Client: My target is a bacterial HTH asnC-type domain-containing protein: MQLDTISWKILAQLQQDGRASYASIARSVSMSLPAVTERIKRLEEQGIIKGYRAIIDESKLGRGLTVFIHLSTPASRYKDLLSQAEQLDAIRECHHIAGEGSFIIRALISSVQELEPLIEVLSEFGETKSSIVLSSPLLKTTVSP

My starting minibinder is: GEKRMNFEQIDPANGKIIPISVTKKEFREARKKAEEYIKKQGYKKPPSEELLFALVFAYMLKSLVDKGDKNVTKEQADAFMDYAISEADRALKQ

The predicted pose of the binder on its target:
């Protein structure tokens, strides 16, 4: 449940560089290589470390416009909405929030021109309200004690 | 029936949400006006899509005021237009 100081230090190293060797992590946290290896394996087994992946700057691939869409969907349409959301690459997140029939969708599109077709598709499932992200001055991607 | 596009953005003057509803035609007209404004200014850089949308939203507000929409004030439309133009000048004149 709560992590000790050593585990937090290991997590800090891995969050800074997921390609760090266990040897370099061991040096950074003043532990033996076997001890770090065992500790990381336990963090993975506990599901605290869910995996490793490259972090992509999607705007450099031309996909820089983030849109949050609030959608009010009748309960009878939930399954169809989720099926549609799974099929659309532009939809990155779909959250069922408190309140009857409310979803918050985060979409990532290439241009303002893509707003109309995206909203049209989602409007088949209910009333939408869209907020376009004009800037993102703070994005925290790490966790600490 | 014709589905409307609903948007919510922050009023730069007071931080309050400006909710609007437009037809597809109104959205397309505002987008064209924003693109025409950018061409007319002769900026040296293309706009980011965020900046383009800020201008599009400003033109949607102006259109709604001109049509007598009671949910958008002229003060709101003018303030957002000033914000969008200021951001365009800052980002694109360099």
């Amino acid at each position: 449940m709560q992590l000790d100081t050593i585990s937090w230090k290991i997590l800090a190293q891995l969050q800074q560089d997921g390609r760090a060797s266990y040897a370099s992590i061991a040096r950074s946290v003043s532990m033996s290589l076997p001890a770090v290896t065992e500790r990381i394996k336990r963090l993975e087994e506990q599901g605290i470390i869910k995996g490793y992946r490259a972090i992509i700057d999607e705007s450099k691939l031309g996909r820089g416009l983030t849109v949050f869409i609030h959608l009010s969907t009748p309960a009878s349409r939930y399954k169809d909405l989720l099926s549609q959301a799974e099929q659309l690459d532009a939809i990155r997140e779909c959250h069922h929030i408190a309140g009857e029939g409310s979803f918050i969708i985060r979409a990532l599109i290439s241009s303002v021109q893509e707003l109309e077709p995206l909203i049209e598709v989602l409007s088949e499932f209910g009333e939408t309200k869209s907020s376009i992200v004009l800037s993102s001055p703070l994005l925290k991607t790490t966790v600490s004690p | 029936g014709e589905k409307r596009m609903n948007f919510e953005q922050i009023d730069p003057a007071n931080g309050k949400i400006i909710p609007i509803s437009v037809t597809k035609k109104e959205f397309r007209e505002a987008r064209k006006k924003a693109e025409e404004y950018i061409k007319k200014q002769g900026y040296k850089k293309p706009p980011s899509e965020e900046l383009l949308f800020a201008l599009v939203f400003a033109y949607m507000l102006k259109s709604l005021v001109d049509k007598g929409d009671k949910n958008v004030t002229k003060e709101q439309a003018d303030a957002f237009m000033d914000y969008a133009i200021s951001e365009a000048d800052r980002a694109l004149k360099q």

Where do they meet?

Consultant: The binder's first strand pairs with the target strand around S130, while its first two helices cover target V112, L115, E116 and their neighbours. Every structure and effect here is a computed prediction, judged at the interface, and none is measured. Each mutant is compared with the template, the best design so far.

Client: What about E to Q at position 26, E to P at 50 and V to T at 56?

Consultant: Binder E50, in helix 2, rests on target L65 and L134; V56 grazes target V112, and E26 has no lasting contact. The rank is about the same, so the template stays. P50 and T56 touch what their predecessors did.

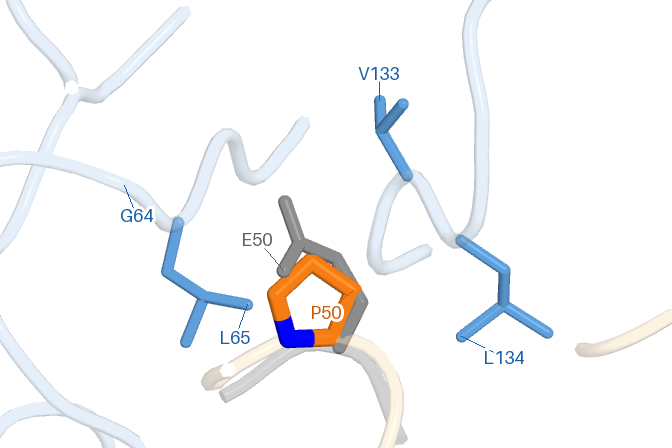
E to P at position 50 near target L65 and L134, with old side chains gray, new ones orange and target residues blue. Dashes in these pictures mark polar contacts in a single prediction; the text goes by what most predictions agree on, which may be fewer bonds.

Client: And E to P at 50 with R to L at 31 and D to N at 82?

Consultant: Binder R31, in helix 1, lies against target V112 and Q113; E50 sits as before, and D82 is off the interface. Predicted binding is stronger, and this becomes the template. L31 keeps only Q113, and P50 keeps both leucines. Less charge beside nonpolar surface may help, but the previous mutant also has proline, so it cannot simply take the credit.

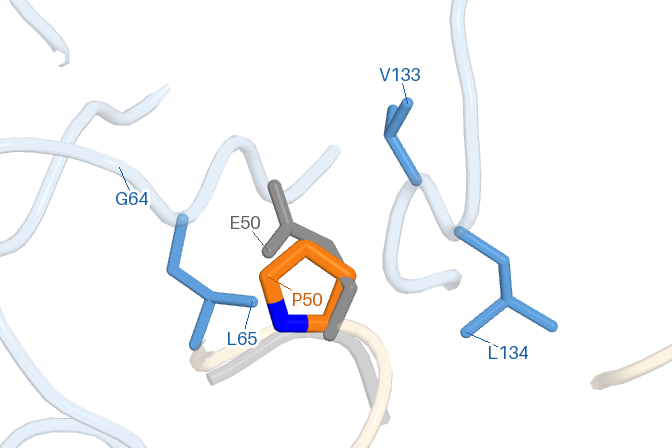
E to P at position 50 beside target L65 and L134.

Client: K to L at position 3, M to W at 5 and A to F at 54?

Consultant: Binder K3 touches target S123, M5 meets target E116, and A54 skims target L134. This mutant ranks lower. W5 spreads across target E116, I119 and E120, but L3 and F54 contribute little, and binder F7 and Q9 lose target I132. Added bulk may displace the strand.

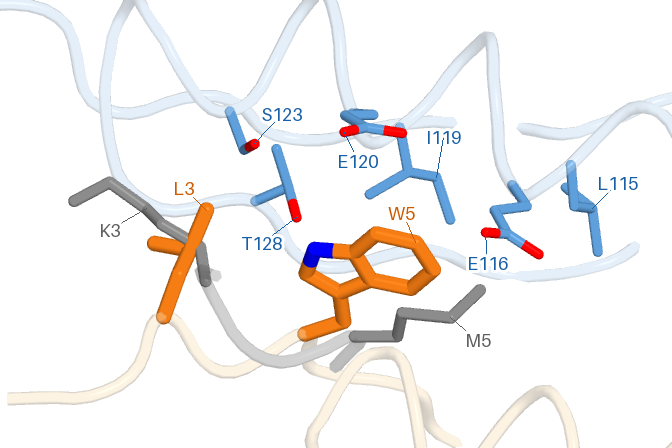
M to W at position 5 and K to L at 3, near target E116, I119, E120 and S123.

Client: K to R at position 3, L to A at 31 and F to I at 53?

Consultant: Binder K3 meets target S123, L31 meets target Q113, and F53 nestles among target V112, L115 and I132. Predicted binding is much weaker. R3 hydrogen-bonds to the backbone of target E120, but A31 loses contact and I53 misses L115. The smaller side chains probably underfill the interface.

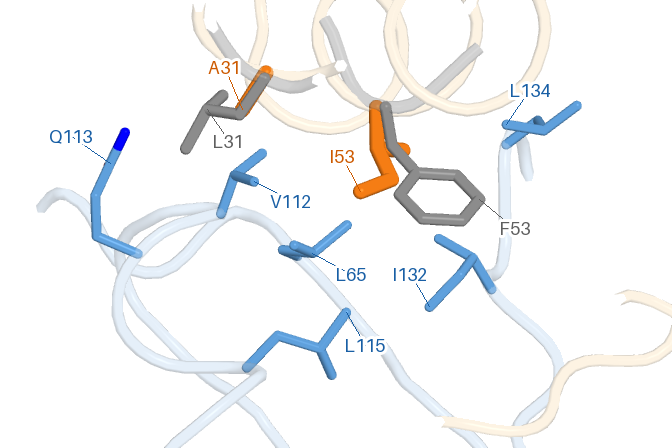
F to I at position 53 and L to A at 31, near target V112, Q113, L115 and I132.

Client: E to V at position 8, P to S at 19 and E to K at 35?

Consultant: Binder E8 forms a salt bridge with target K129 and pairs with the backbone of target S130. P19 makes no contact, and E35 brushes target Q113. These mutations are expected to enhance affinity, and all enter the template. V8 gives up the salt bridge but still leans on K129, and its backbone now also bonds to target S131. Valine's liking for strands may steady the pairing, though its effect is not isolated.

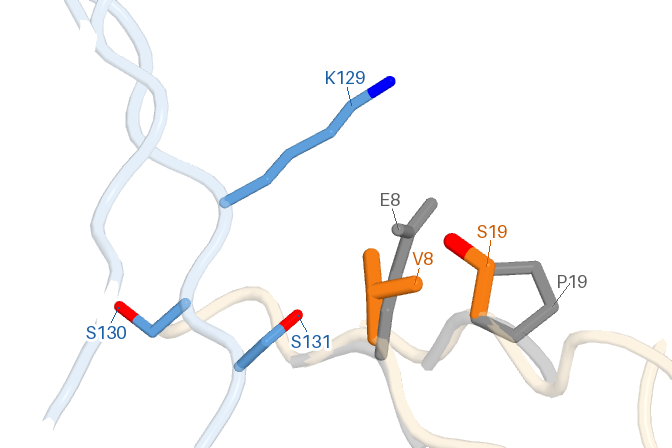
E to V at position 8 and P to S at 19, with target K129, S130 and S131.

Client: N to T at position 14, I to L at 17 and A to E at 91?

Consultant: These binder residues, in strand 2 and helix 3, are clear of the target. Predicted binding is essentially unchanged, and the template stands. Their replacements stay clear too.

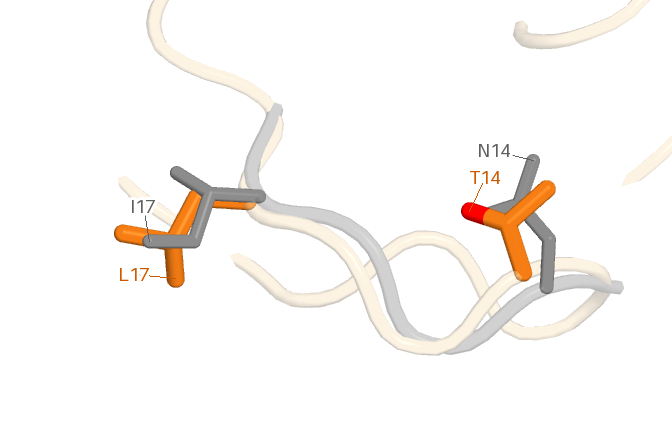
N to T at position 14 and I to L at 17, with no target residue close enough to draw.

Client: V to I at position 8, L to Y at 52 and A to K at 54?

Consultant: Binder V8 lies along target K129 to S131, L52 covers target V112, and A54 just reaches target L134. The mutant ranks lower. I8 and Y52 preserve their contacts, while K54 settles on L134 and binder Y83 loses it. Lysine may crowd that spot; isoleucine also favors strands, so that preference cannot explain the drop.

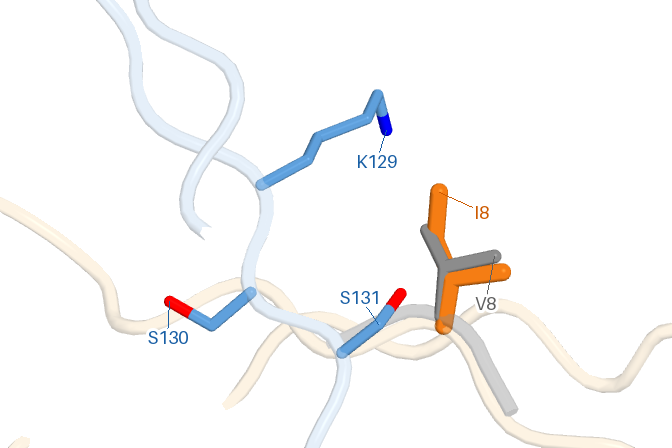
V to I at position 8 beside target K129, S130 and S131.

Client: N to T at position 14, K to E at 16 and L to Q at 51?

Consultant: None holds a steady contact with the target. The rank barely moves, so nothing carries forward. The new residues make none either, although binder Q9 now rests against target S131 and I132.

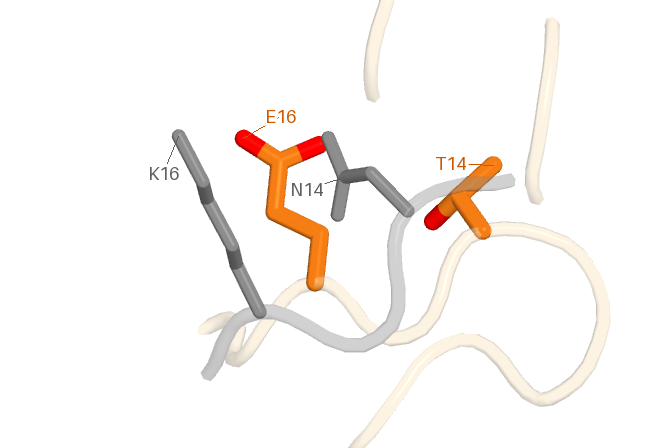
N to T at position 14 and K to E at 16, with no target residue within drawing range.

Client: V to E at position 8, Q to V at 9 and K to S at 45?

Consultant: Binder V8 pairs with the target strand, Q9 hydrogen-bonds to the backbone of target I132, and K45 makes no contact. Predicted binding is weaker. E8 regains the salt bridge with target K129 but loses the bond to target S131, and valine's side chain cannot replace glutamine's bond. Those backbone links appear worth more than the charge pair.

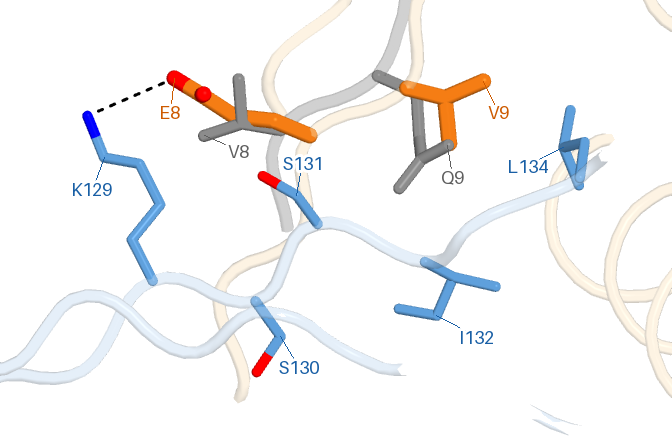
V to E at position 8 and Q to V at 9, along target K129 to I132 and L134.

Client: F to L at position 7, A to G at 54 and Y to L at 83?

Consultant: Binder F7 sits against target I119, S130 and I132; Y83 touches target L134, which A54 grazes. This is expected to reduce affinity sharply. L7 hardly reaches its partners, G54 and L83 lose L134, and the bonds to target S131 and I132 disappear. The large rings probably help seat the binder.

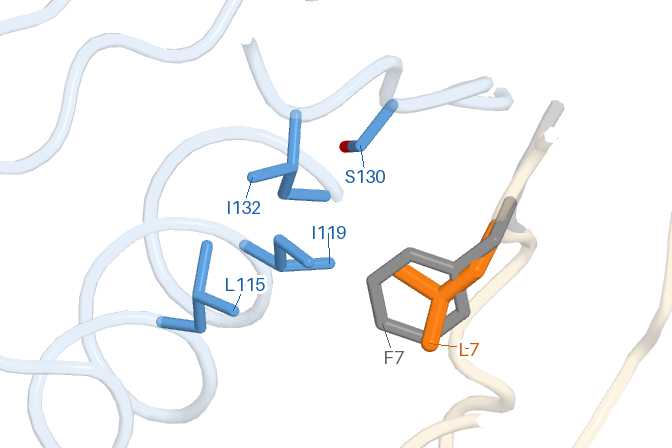
F to L at position 7 among target L115, I119, S130 and I132.

Client: F to R at position 7, K to R at 24 and E to A at 49?

Consultant: Binder F7 covers target I119 and I132. K24 touches target E116 and forms a salt bridge with target E120. E49 lies on target L65 and S111 and hydrogen-bonds to the backbone of target V112. The mutant ranks far lower. The binder adopts another pose, with R7 near the like charge of target K129, R24 on I119, and A49 retaining only S111. A charge probably suits F7's greasy site poorly.

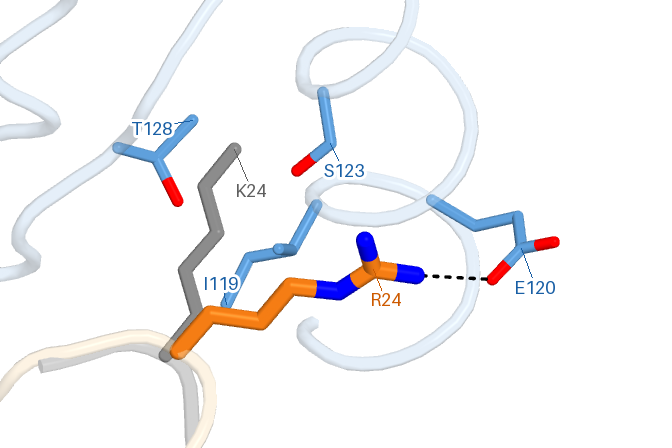
K to R at position 24 near target I119, E120 and S123, with the old binder laid onto the new pose.

Client: V to M at position 8, Q to W at 9 and K to R at 24?

Consultant: Binder V8 and Q9 hold the target strand, and K24 pairs with target E120. Predicted binding is weaker. R24 keeps the salt bridge, but M8 retains only the pairing with target S130 and W9 loses contact, suggesting a loosened strand.

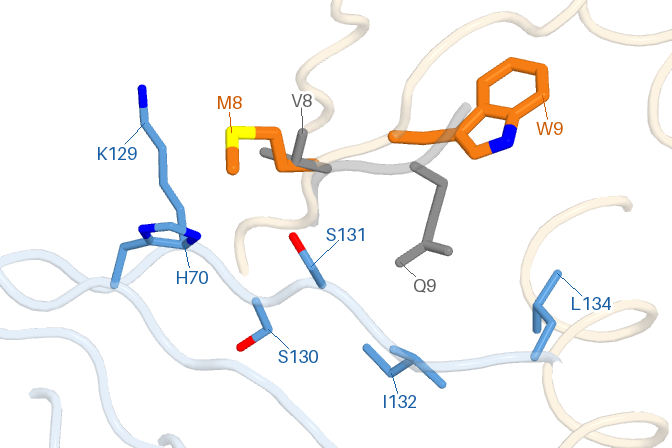
V to M at position 8 and Q to W at 9, beside target K129 to I132.

Client: Q to I at position 9, F to L at 27 and F to L at 53?

Consultant: Binder Q9 bonds to target I132, while F27 and F53 share target V112 and L115. The rank falls steeply. I9 loses the bond, L27 merely brushes target E116, and L53 trades L115 for target L65. Leucines seem too small to cover this patch.

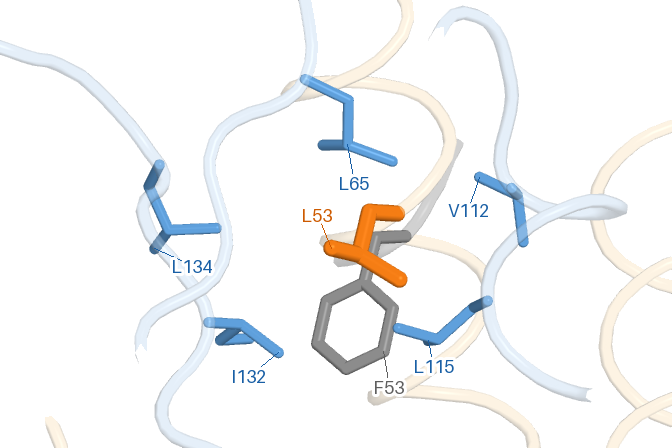
F to L at position 53 among target L65, V112, L115 and I132.

Client: F to N at position 27, R to E at 28 and E to G at 49?

Consultant: Binder F27 covers target V112 and L115, R28 forms a salt bridge with target E116, and E49 bonds to V112's backbone. Predicted binding is far weaker. N27 swaps nonpolar packing for a hydrogen bond to E116, E28 brings a like charge close to E116, and G49 scarcely touches the target. Each could contribute.

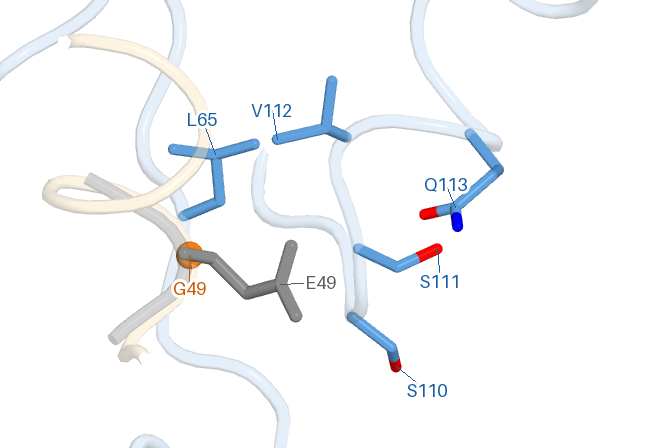
E to G at position 49 near target L65, S111 and V112.

Client: M to I at position 5, Q to W at 9 and K to R at 24?

Consultant: Binder M5 rests on target E116 and I119, Q9 bonds to target I132, and K24 pairs with target E120. These are expected to reduce affinity greatly. I5 and R24 keep their partners, but W9 loses contact, binder F7 leaves I119, and binder F53 leaves target L115. The earlier mutant with W9 and R24 falls less, so branched I5 may disturb neighbouring packing, though position 8 also differs.

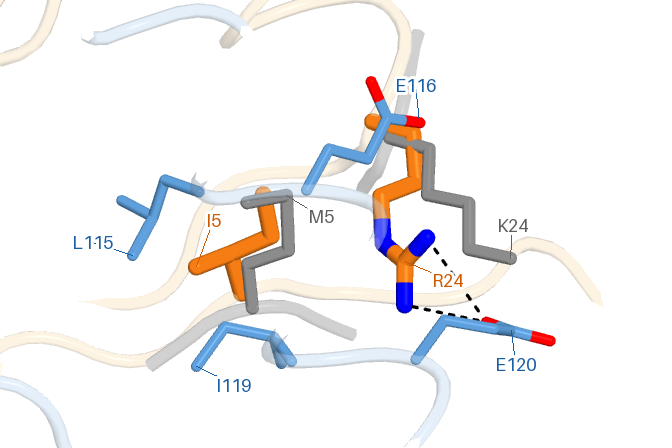
K to R at position 24 and M to I at 5, near target E116, I119 and E120.

Client: F to L at position 7, K to G at 35 and E to F at 49?

Consultant: Binder F7 fits against target I119 and I132, K35 skims target Q113, and E49 bonds to target V112. This mutant ranks much lower. No reliable bound arrangement emerges, so contacts cannot explain the result.

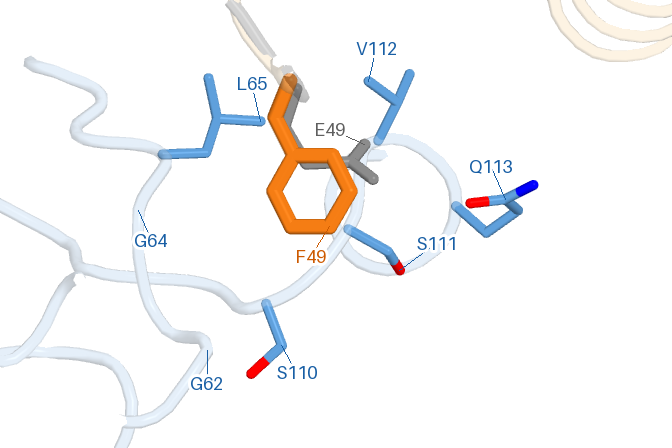
E to F at position 49 near target L65, S111 and V112.

Client: Which design comes out best?

Consultant: The template carrying V8, S19, L31, K35, P50 and N82, which ranks above the start and has a confidently predicted interface: GEKRMNFVQIDPANGKIISISVTKKEFREALKKAKEYIKKQGYKKPPSEPLLFALVFAYMLKSLVDKGDKNVTKEQADAFMNYAISEADRALKQ

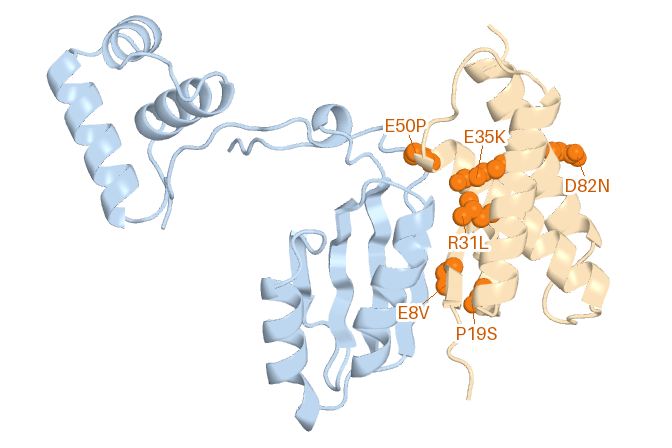
The final complex, with the target pale blue, the binder pale orange and side chains that differ from the start as orange spheres.

Client: What does this target want from a binder?

Consultant: The predictions favor a strand paired along target T128 to I132, with compact valine at binder position 8, hydrogen-bonding glutamine at 9 and flexible methionine at 5. They favor phenylalanines at binder 7, 27 and 53 over target V112, L115, I119 and I132, with binder L52 on V112, L31 on target Q113, and P50 and Y83 on target L134. Binder 24 and 28 suit positive charges facing target E120 and E116, and binder 49 suits glutamate bonding to V112's backbone. They disfavor shrinking or charging those rings, enlarging binder 54, and placing an acid beside E116. Since the mutations come in groups, each preference remains an inference.